# Reading a minibinder's interface with FbpA

The target is the Fur-regulated basic protein FbpA from Brevibacillus: MTEQEWSLLARLGYRLEDGKVKHLKLGIVLEVEDFSGFDSLSALEAYAKERLRTHCLLKQKKRNSSE

The starting design is a 94-residue minibinder: SRAERILKSLRKILKAAKGDDIFGDIRDDIEDLIKRVKKGESWEKIKKTLKLLEDFAEKHIASLEKRAKGNPRLERNLKNFKIIKKIIKKILNN

Here is the predicted structure of the unmutated complex.
């Protein structure tokens, strides 16, 4: 990944740790390869944001249904 | 019964979701759904969660179809998301 791509992921809260791409706040652990193959920085950003949105939405829905 | 058919299908989803962290949220939610079905939670609530999971699987499929070619791990993940989506659709079309 380029410096621009890492800067983008870092702004969203992703970090490279132990060879993995981690979102420590949300507990998401992915491979560097999972962020590969995008045509543009914009496409990568959209994917990275959707991963966060999806994670949060699923956890919120699970919590509400368990009430 | 419907509950037994749903449980059987949910366990198949768990098999398709094993072995890769990209499926972690789906595994967690499916395990929770299994508990909710066993406790007798209403079909309407179970259906709402399944529709969210189907949508999330479809978004992963759309992304991976654009970028998985030539990458064995991503191609495997694409295949497994398709299996998961198909099983969810089967449950919803019941």
């Amino acid at each position: 990944m380029t410096e621009q791509e890492w800067s983008l992921l870092a702004r969203l809260g992703y970090r490279l740790e132990d060879g993995k791409v981690k979102h420590l706040k949300l507990g998401i652990v992915l491979e560097v390869e999972d962020f590969s193959g995008f045509d543009s920085l914009s496409a990568l950003e959209a994917y990275a944001k959707e991963r966060l949105r999806t994670h949060c939405l699923l956890k919120q829905k699970k919590r509400n249904s368990s009430e | 019964s419907r509950a037994e058919r749903i449980l059987k299908s949910l366990r198949k989803i768990l098999k398709a979701a094993k072995g890769d962290d990209i499926f972690g949220d789906i595994r967690d939610d499916i395990e929770d759904l299994i508990k909710r079905v066993k406790k007798g939670e209403s079909w309407e609530k179970i259906k709402k969660t399944l529709k969210l999971l189907e949508d999330f699987a479809e978004k992963h499929i759309a992304s991976l179809e654009k970028r998985a070619k030539g990458n064995p791990r991503l191609e495997r993940n694409l295949k497994n998301f398709k299996i998961i989506k198909k099983i969810i659709k089967k449950i919803l079309n019941n």

The site has two parts. A strand, short helix and loops run from target Val29 to Phe38 and carry the acidic Glu31, Glu33 and Asp34. A helical stretch from Tyr47 to Ser65 offers Thr54, Leu57 and Leu58 among mostly basic neighbours.

All structures and outcomes here come from computation, not from laboratory measurement. Each design is made from the running best and compared with it, beginning with the starting design.

## Around target Tyr47 and the Asp34 to Phe38 stretch

What does S63R do in binder helix 3? The design scores below the start. Binder Ser63 rests against target Tyr47, whereas the arginine variant cannot be placed reliably. Added positive charge may suit this largely basic target helix poorly.

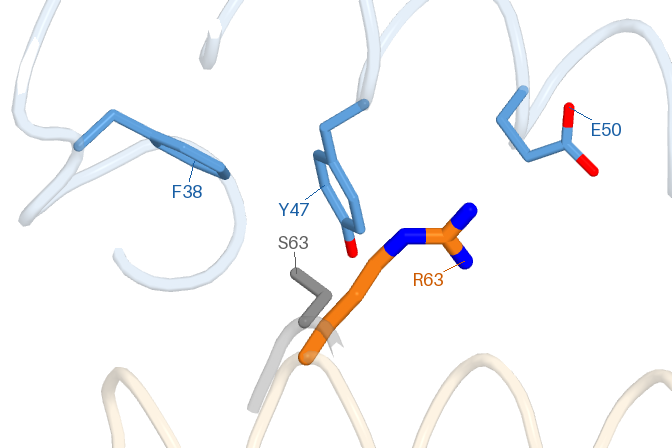
S63R beside target Phe38, Tyr47 and Glu50, with the old side chain gray, the new one orange and target residues blue. Each close-up shows one of several predicted models, with close polar atoms joined by dashes; some don't hold up in repeat predictions, and the text doesn't count them.

How does D25Y+L74R fare? By the model, it is less likely to bind. Binder Asp25 hydrogen-bonds to target His55, while binder Leu74 grazes the acidic stretch. The variant has no dependable pose. Losing the aspartate's bond is a plausible cost, but neither mutation is tested alone.

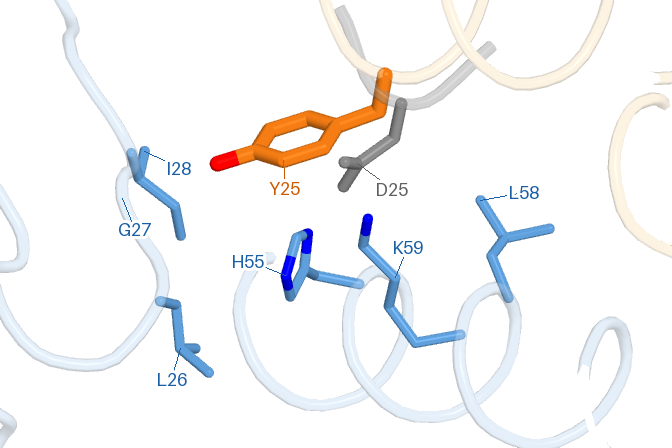
D25Y near target His55, Leu58 and Lys59.

What follows from L52D+R67L? This pair scores below the start. Binder Leu52 lies against target Leu57 and Lys61. Binder Arg67 hydrogen-bonds to the backbone of target Asp34 and Ser36 and covers Gly37 and Phe38. The new arrangement is uncertain, but a leucine side chain cannot make those bonds, and aspartate puts charge into a nonpolar contact.

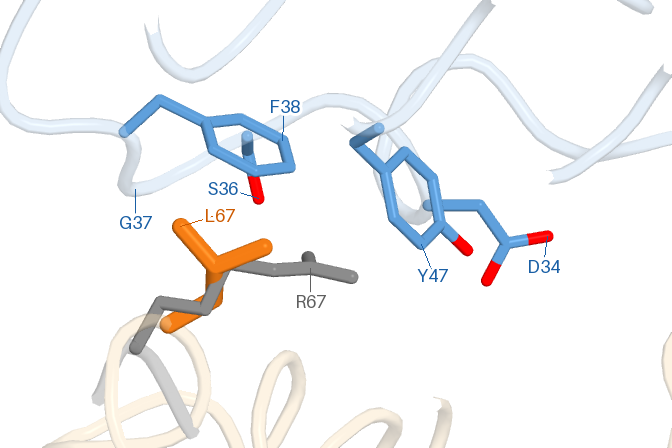
R67L laid onto the earlier pose, near target Asp34, Ser36, Gly37 and Phe38.

And the tyrosines of L53Y+R67Y? Predicted binding becomes less likely, and no clear pose emerges. Binder Leu53 normally meets target Leu58, where a ring may be too bulky. Tyrosine at binder position 67 probably cannot reproduce arginine's backbone bonds.

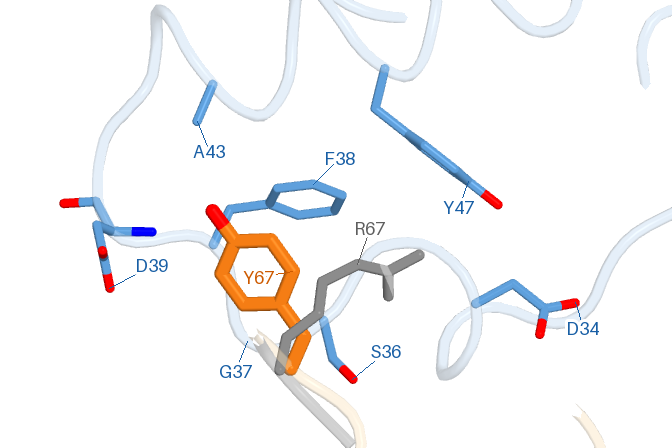
R67Y laid onto the earlier pose, near target Asp34, Ser36, Phe38 and Tyr47.

Where does S63V+R67F land? It falls below the start, with no trustworthy placement. Both mutations make the binder greasier near target Tyr47 and Phe38. Phenylalanine has no side-chain donor for the target backbone, which may matter, though valine could share the blame.

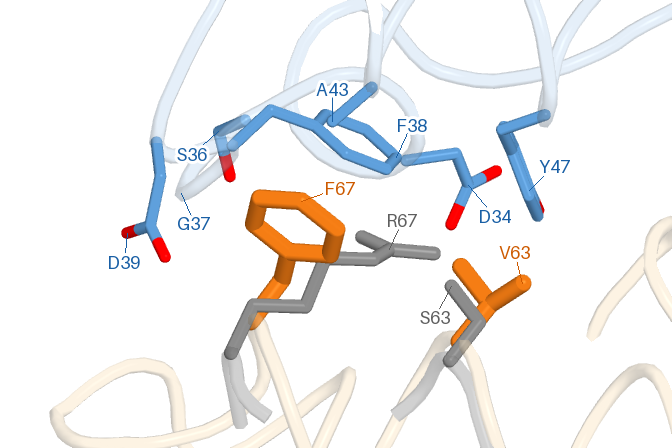
S63V+R67F laid onto the earlier pose, near target Gly37, Phe38 and Tyr47.

What happens with F56V+R67E? The model finds binding less likely and leaves the pose unresolved. Valine shrinks the binder side chain that meets target Thr54. Glutamate reverses the charge beside target Asp34, where repulsion would be expected.

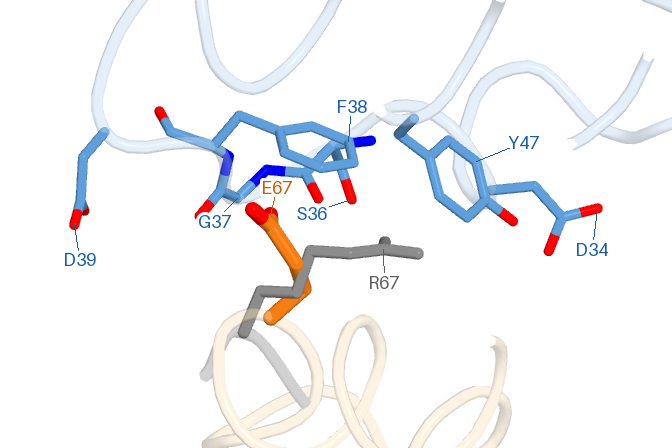
R67E laid onto the earlier pose, near target Asp34, Ser36 and Asp39.

## The acidic edge and target His55

How does L53Y+L74E compare? It scores below the start, which remains the running best. Without a reliable structure, the reasons are guesses: tyrosine may crowd target Leu58, and glutamate may be repelled by target Glu33 and Asp34.

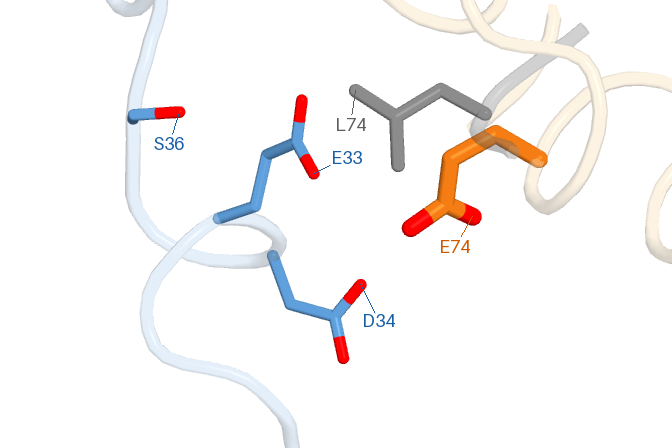
L74E beside target Glu33, Asp34 and Ser36.

What does D21N+N71R bring? It scores far above the start and becomes the running best. Binder residue 21 only brushes target Val29 and Leu30, before and after. Binder Arg71 gives up asparagine's hydrogen bond to target Glu33, while binder Leu74 settles against that glutamate. These contacts hardly explain so large a gain. Both mutations raise the binder's net charge near an acidic surface, which may help.

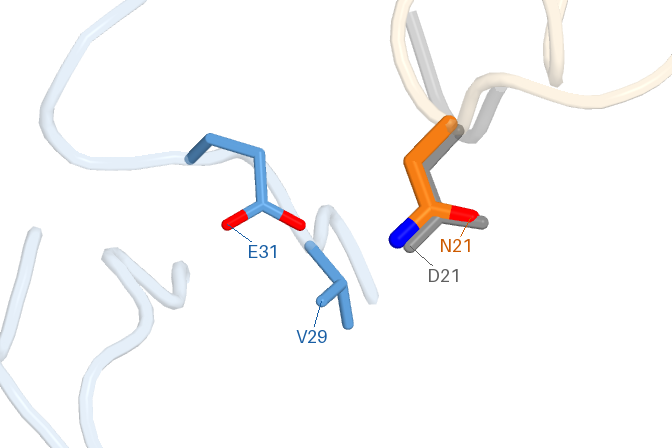
D21N beside target Val29 and Glu31.

What comes of D25Q+R71N? The design drops far below the running best. Binder Asp25 bonds to target His55 and touches Leu58, whereas Gln25 bonds to target Arg51 instead. Binder Phe56 also loses target Leu58, and the restored Asn71 only skims target Glu33 and Ser36. The short aspartate may hold the helices in register, although the reversion clouds that reading.

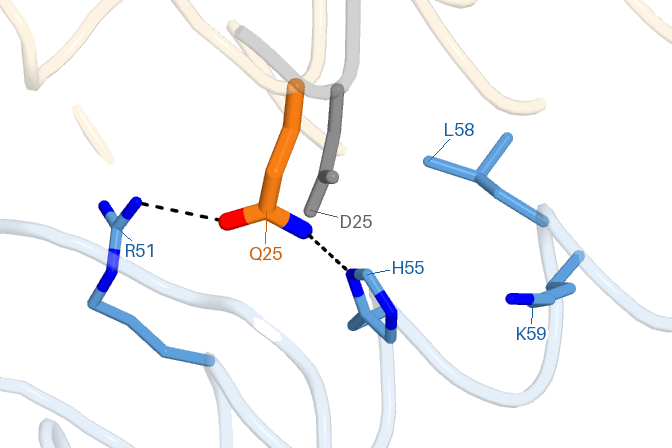
D25Q among target Arg51, His55, Leu58 and Lys59.

## Between the Thr54 face and the target loops

How does F56S+R71N turn out? It scores about level, so the running best stays. Serine gives up most of the ring's contact with target Thr54 and Leu58. Meanwhile binder Asn71 bonds to target Glu33, and binder Asn21 to target Glu31, perhaps in compensation. Arg71 thus appears dispensable here, which points toward D25Q as the previous design's main problem.

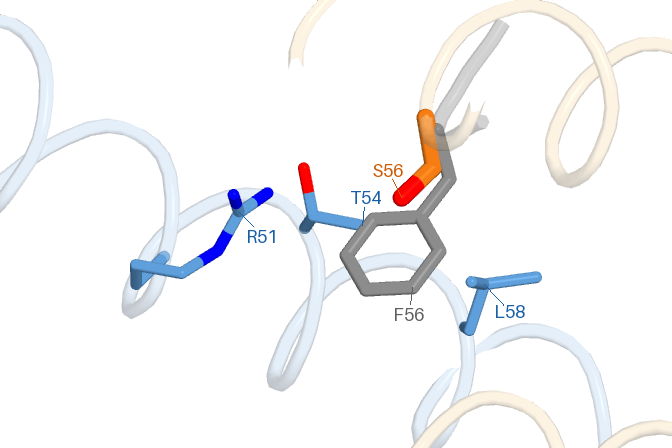
F56S facing target Arg51, Thr54 and Leu58.

What about T49S+R67S? By the model, it is far less likely to bind, and its position on the target is uncertain. Binder Thr49 has no lasting target contact, so suspicion falls on the loss of Arg67. Serine is probably too short to reach the same target backbone.

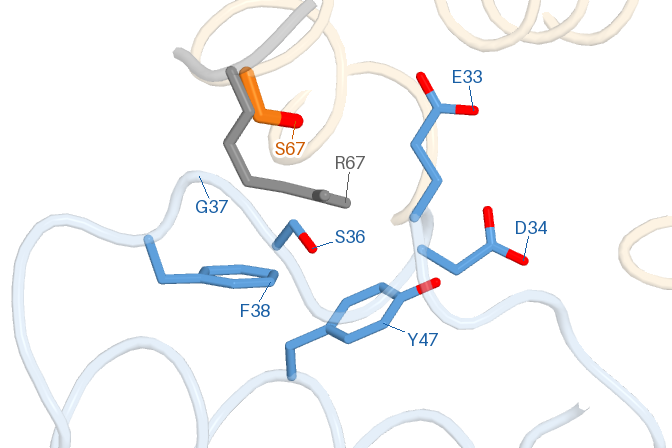
R67S near target Asp34, Ser36, Gly37 and Phe38.

What does F56I do alone? It scores above the running best and is carried forward. Isoleucine keeps the contacts with target Thr54 and Leu58, while binder His60 loses its hydrogen bond to target Arg51. A compact, branched side chain may fit this helical face more snugly, though the contacts do not show why.

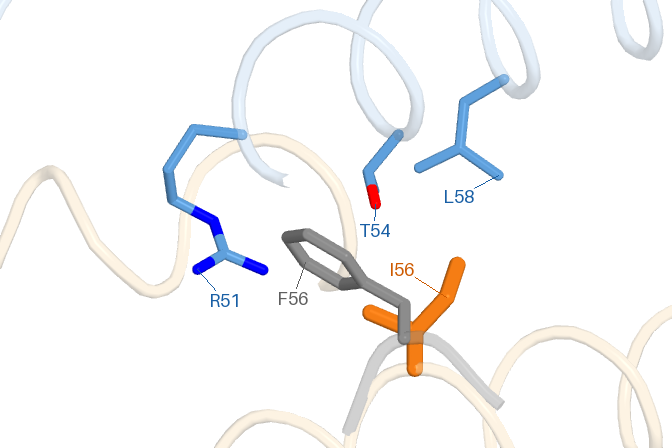
F56I facing target Arg51, Thr54 and Leu58.

How does binder helix 4 respond to R73I? The design scores far below the running best. Binder Arg73 lies along target Glu31 and forms a salt bridge with Asp34, whereas isoleucine only leans on Glu33. Binder Ile22 also loses target Leu30. New hydrogen bonds to target Ser65 do not make up the difference, suggesting that the salt bridge anchors the acidic end.

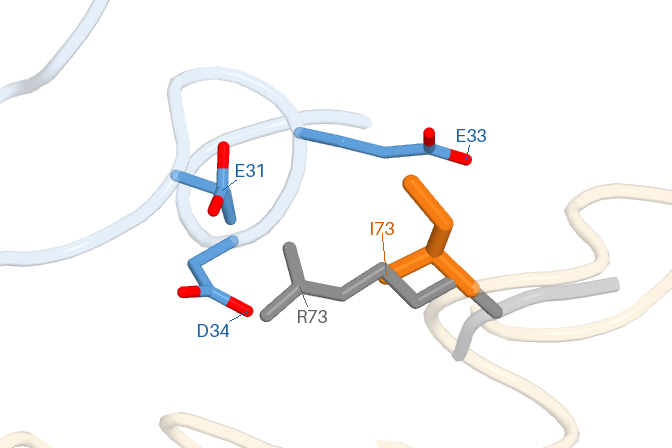
R73I beside target Glu31, Glu33 and Asp34.

## Along the target helix and at the rim

Where do the rings of L52F+I56F leave the design? It ranks below the running best. Binder residue 52 trades target Lys61 for Leu57 while keeping Leu58. Binder Phe56 meets target Thr54 but not Leu58, and binder His60 regains its bond to target Arg51. Undoing F56I could explain the decline, so the effect of L52F remains open.

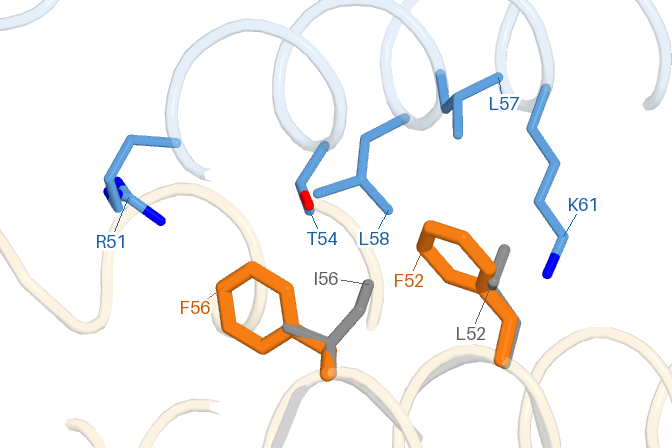
L52F+I56F against target Thr54, Leu57, Leu58 and Lys61.

What is the effect of S63Y? Predicted binding is essentially unchanged, and serine stays. Tyrosine keeps the contact with target Tyr47 and reaches Phe38 and Glu50 as well. There is evidently room for a large residue, so the earlier arginine probably suffers from something other than size. More contact does not guarantee a gain.

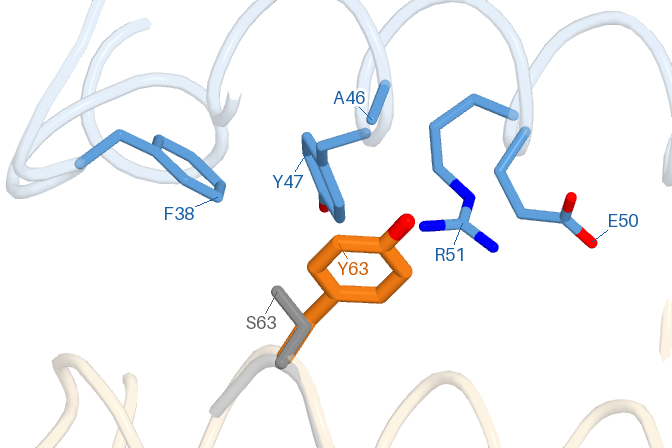
S63Y among target Phe38, Tyr47 and Glu50.

How does D29S+E75K perform? The model makes it more likely to bind, and both mutations join the running best. Binder Ser29 touches target Leu58 more lightly than aspartate does, and binder residue 75 makes no steady contact in either form. Elsewhere, binder Ile22, Arg36 and Leu52 gain packing against target Asp34, Ser65 and Leu57, respectively. Removing a charge beside a leucine may help, as may the more positive net charge.

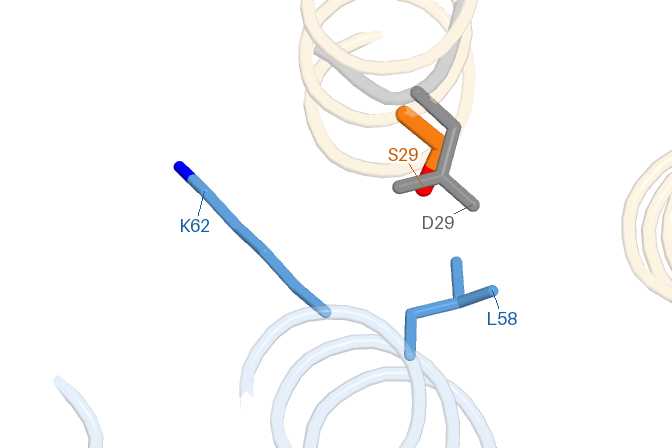
D29S near target Leu58 and Lys62.

What does N77M change? It scores below the running best and is not kept. Both side chains only graze target Asp34. Binder Arg67 loses contact with target Tyr47, but binder Asp20 also escapes the like charge of target Asp34, so the contacts give no clear explanation.

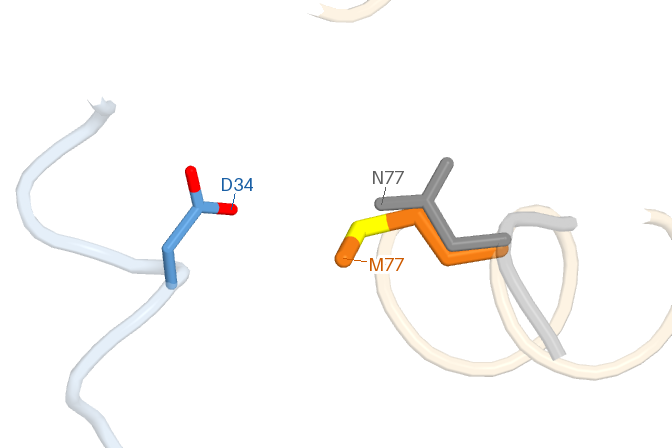
N77M beside target Asp34.

## What FbpA wants from a binder

The overall best carries D21N+D29S+F56I+N71R+E75K, scores far above the start and has a confidently predicted interface.

Its sequence is: SRAERILKSLRKILKAAKGDNIFGDIRDSIEDLIKRVKKGESWEKIKKTLKLLEDIAEKHIASLEKRAKGRPRLKRNLKNFKIIKKIIKKILNN

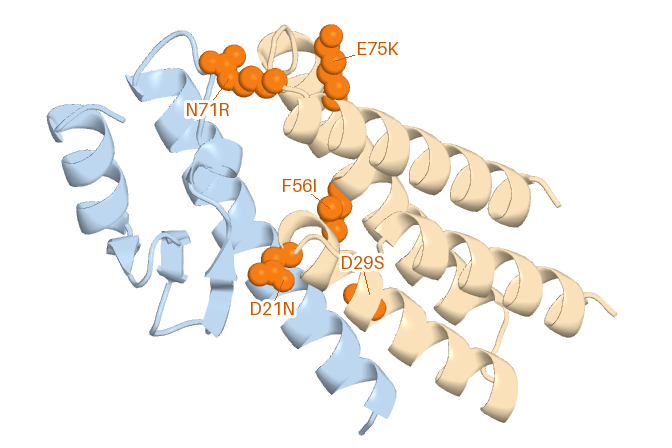
The final complex, with the target pale blue, the binder pale orange and side chains that differ from the start as orange spheres.

The predictions favor polar anchors around a modest hydrophobic patch. Binder Arg73 pairs with target Asp34, and replacing it alone with isoleucine is very costly. Binder Arg67 grips the backbone of target Asp34 and Ser36, and binder Asp25 bonds to target His55. Every design that replaces either scores lower, though always with a second mutation present.

Against target Thr54, Leu57 and Leu58, the model favors aliphatic side chains: leucines at binder positions 52 and 53, and isoleucine over phenylalanine at 56. Position 63 accepts serine or tyrosine. Neutral residues at 21 and 29, paired with basic ones at 71 and 75, are also favored, although their separate contributions are unknown.

The predictions argue against arginine at binder position 63 and methionine at 77. Less certainly, they disfavor tyrosine at 53, aspartate at 52 and a charge at 74. Above all, they favor keeping the side chains that bond to the target's Asp34 region and His55.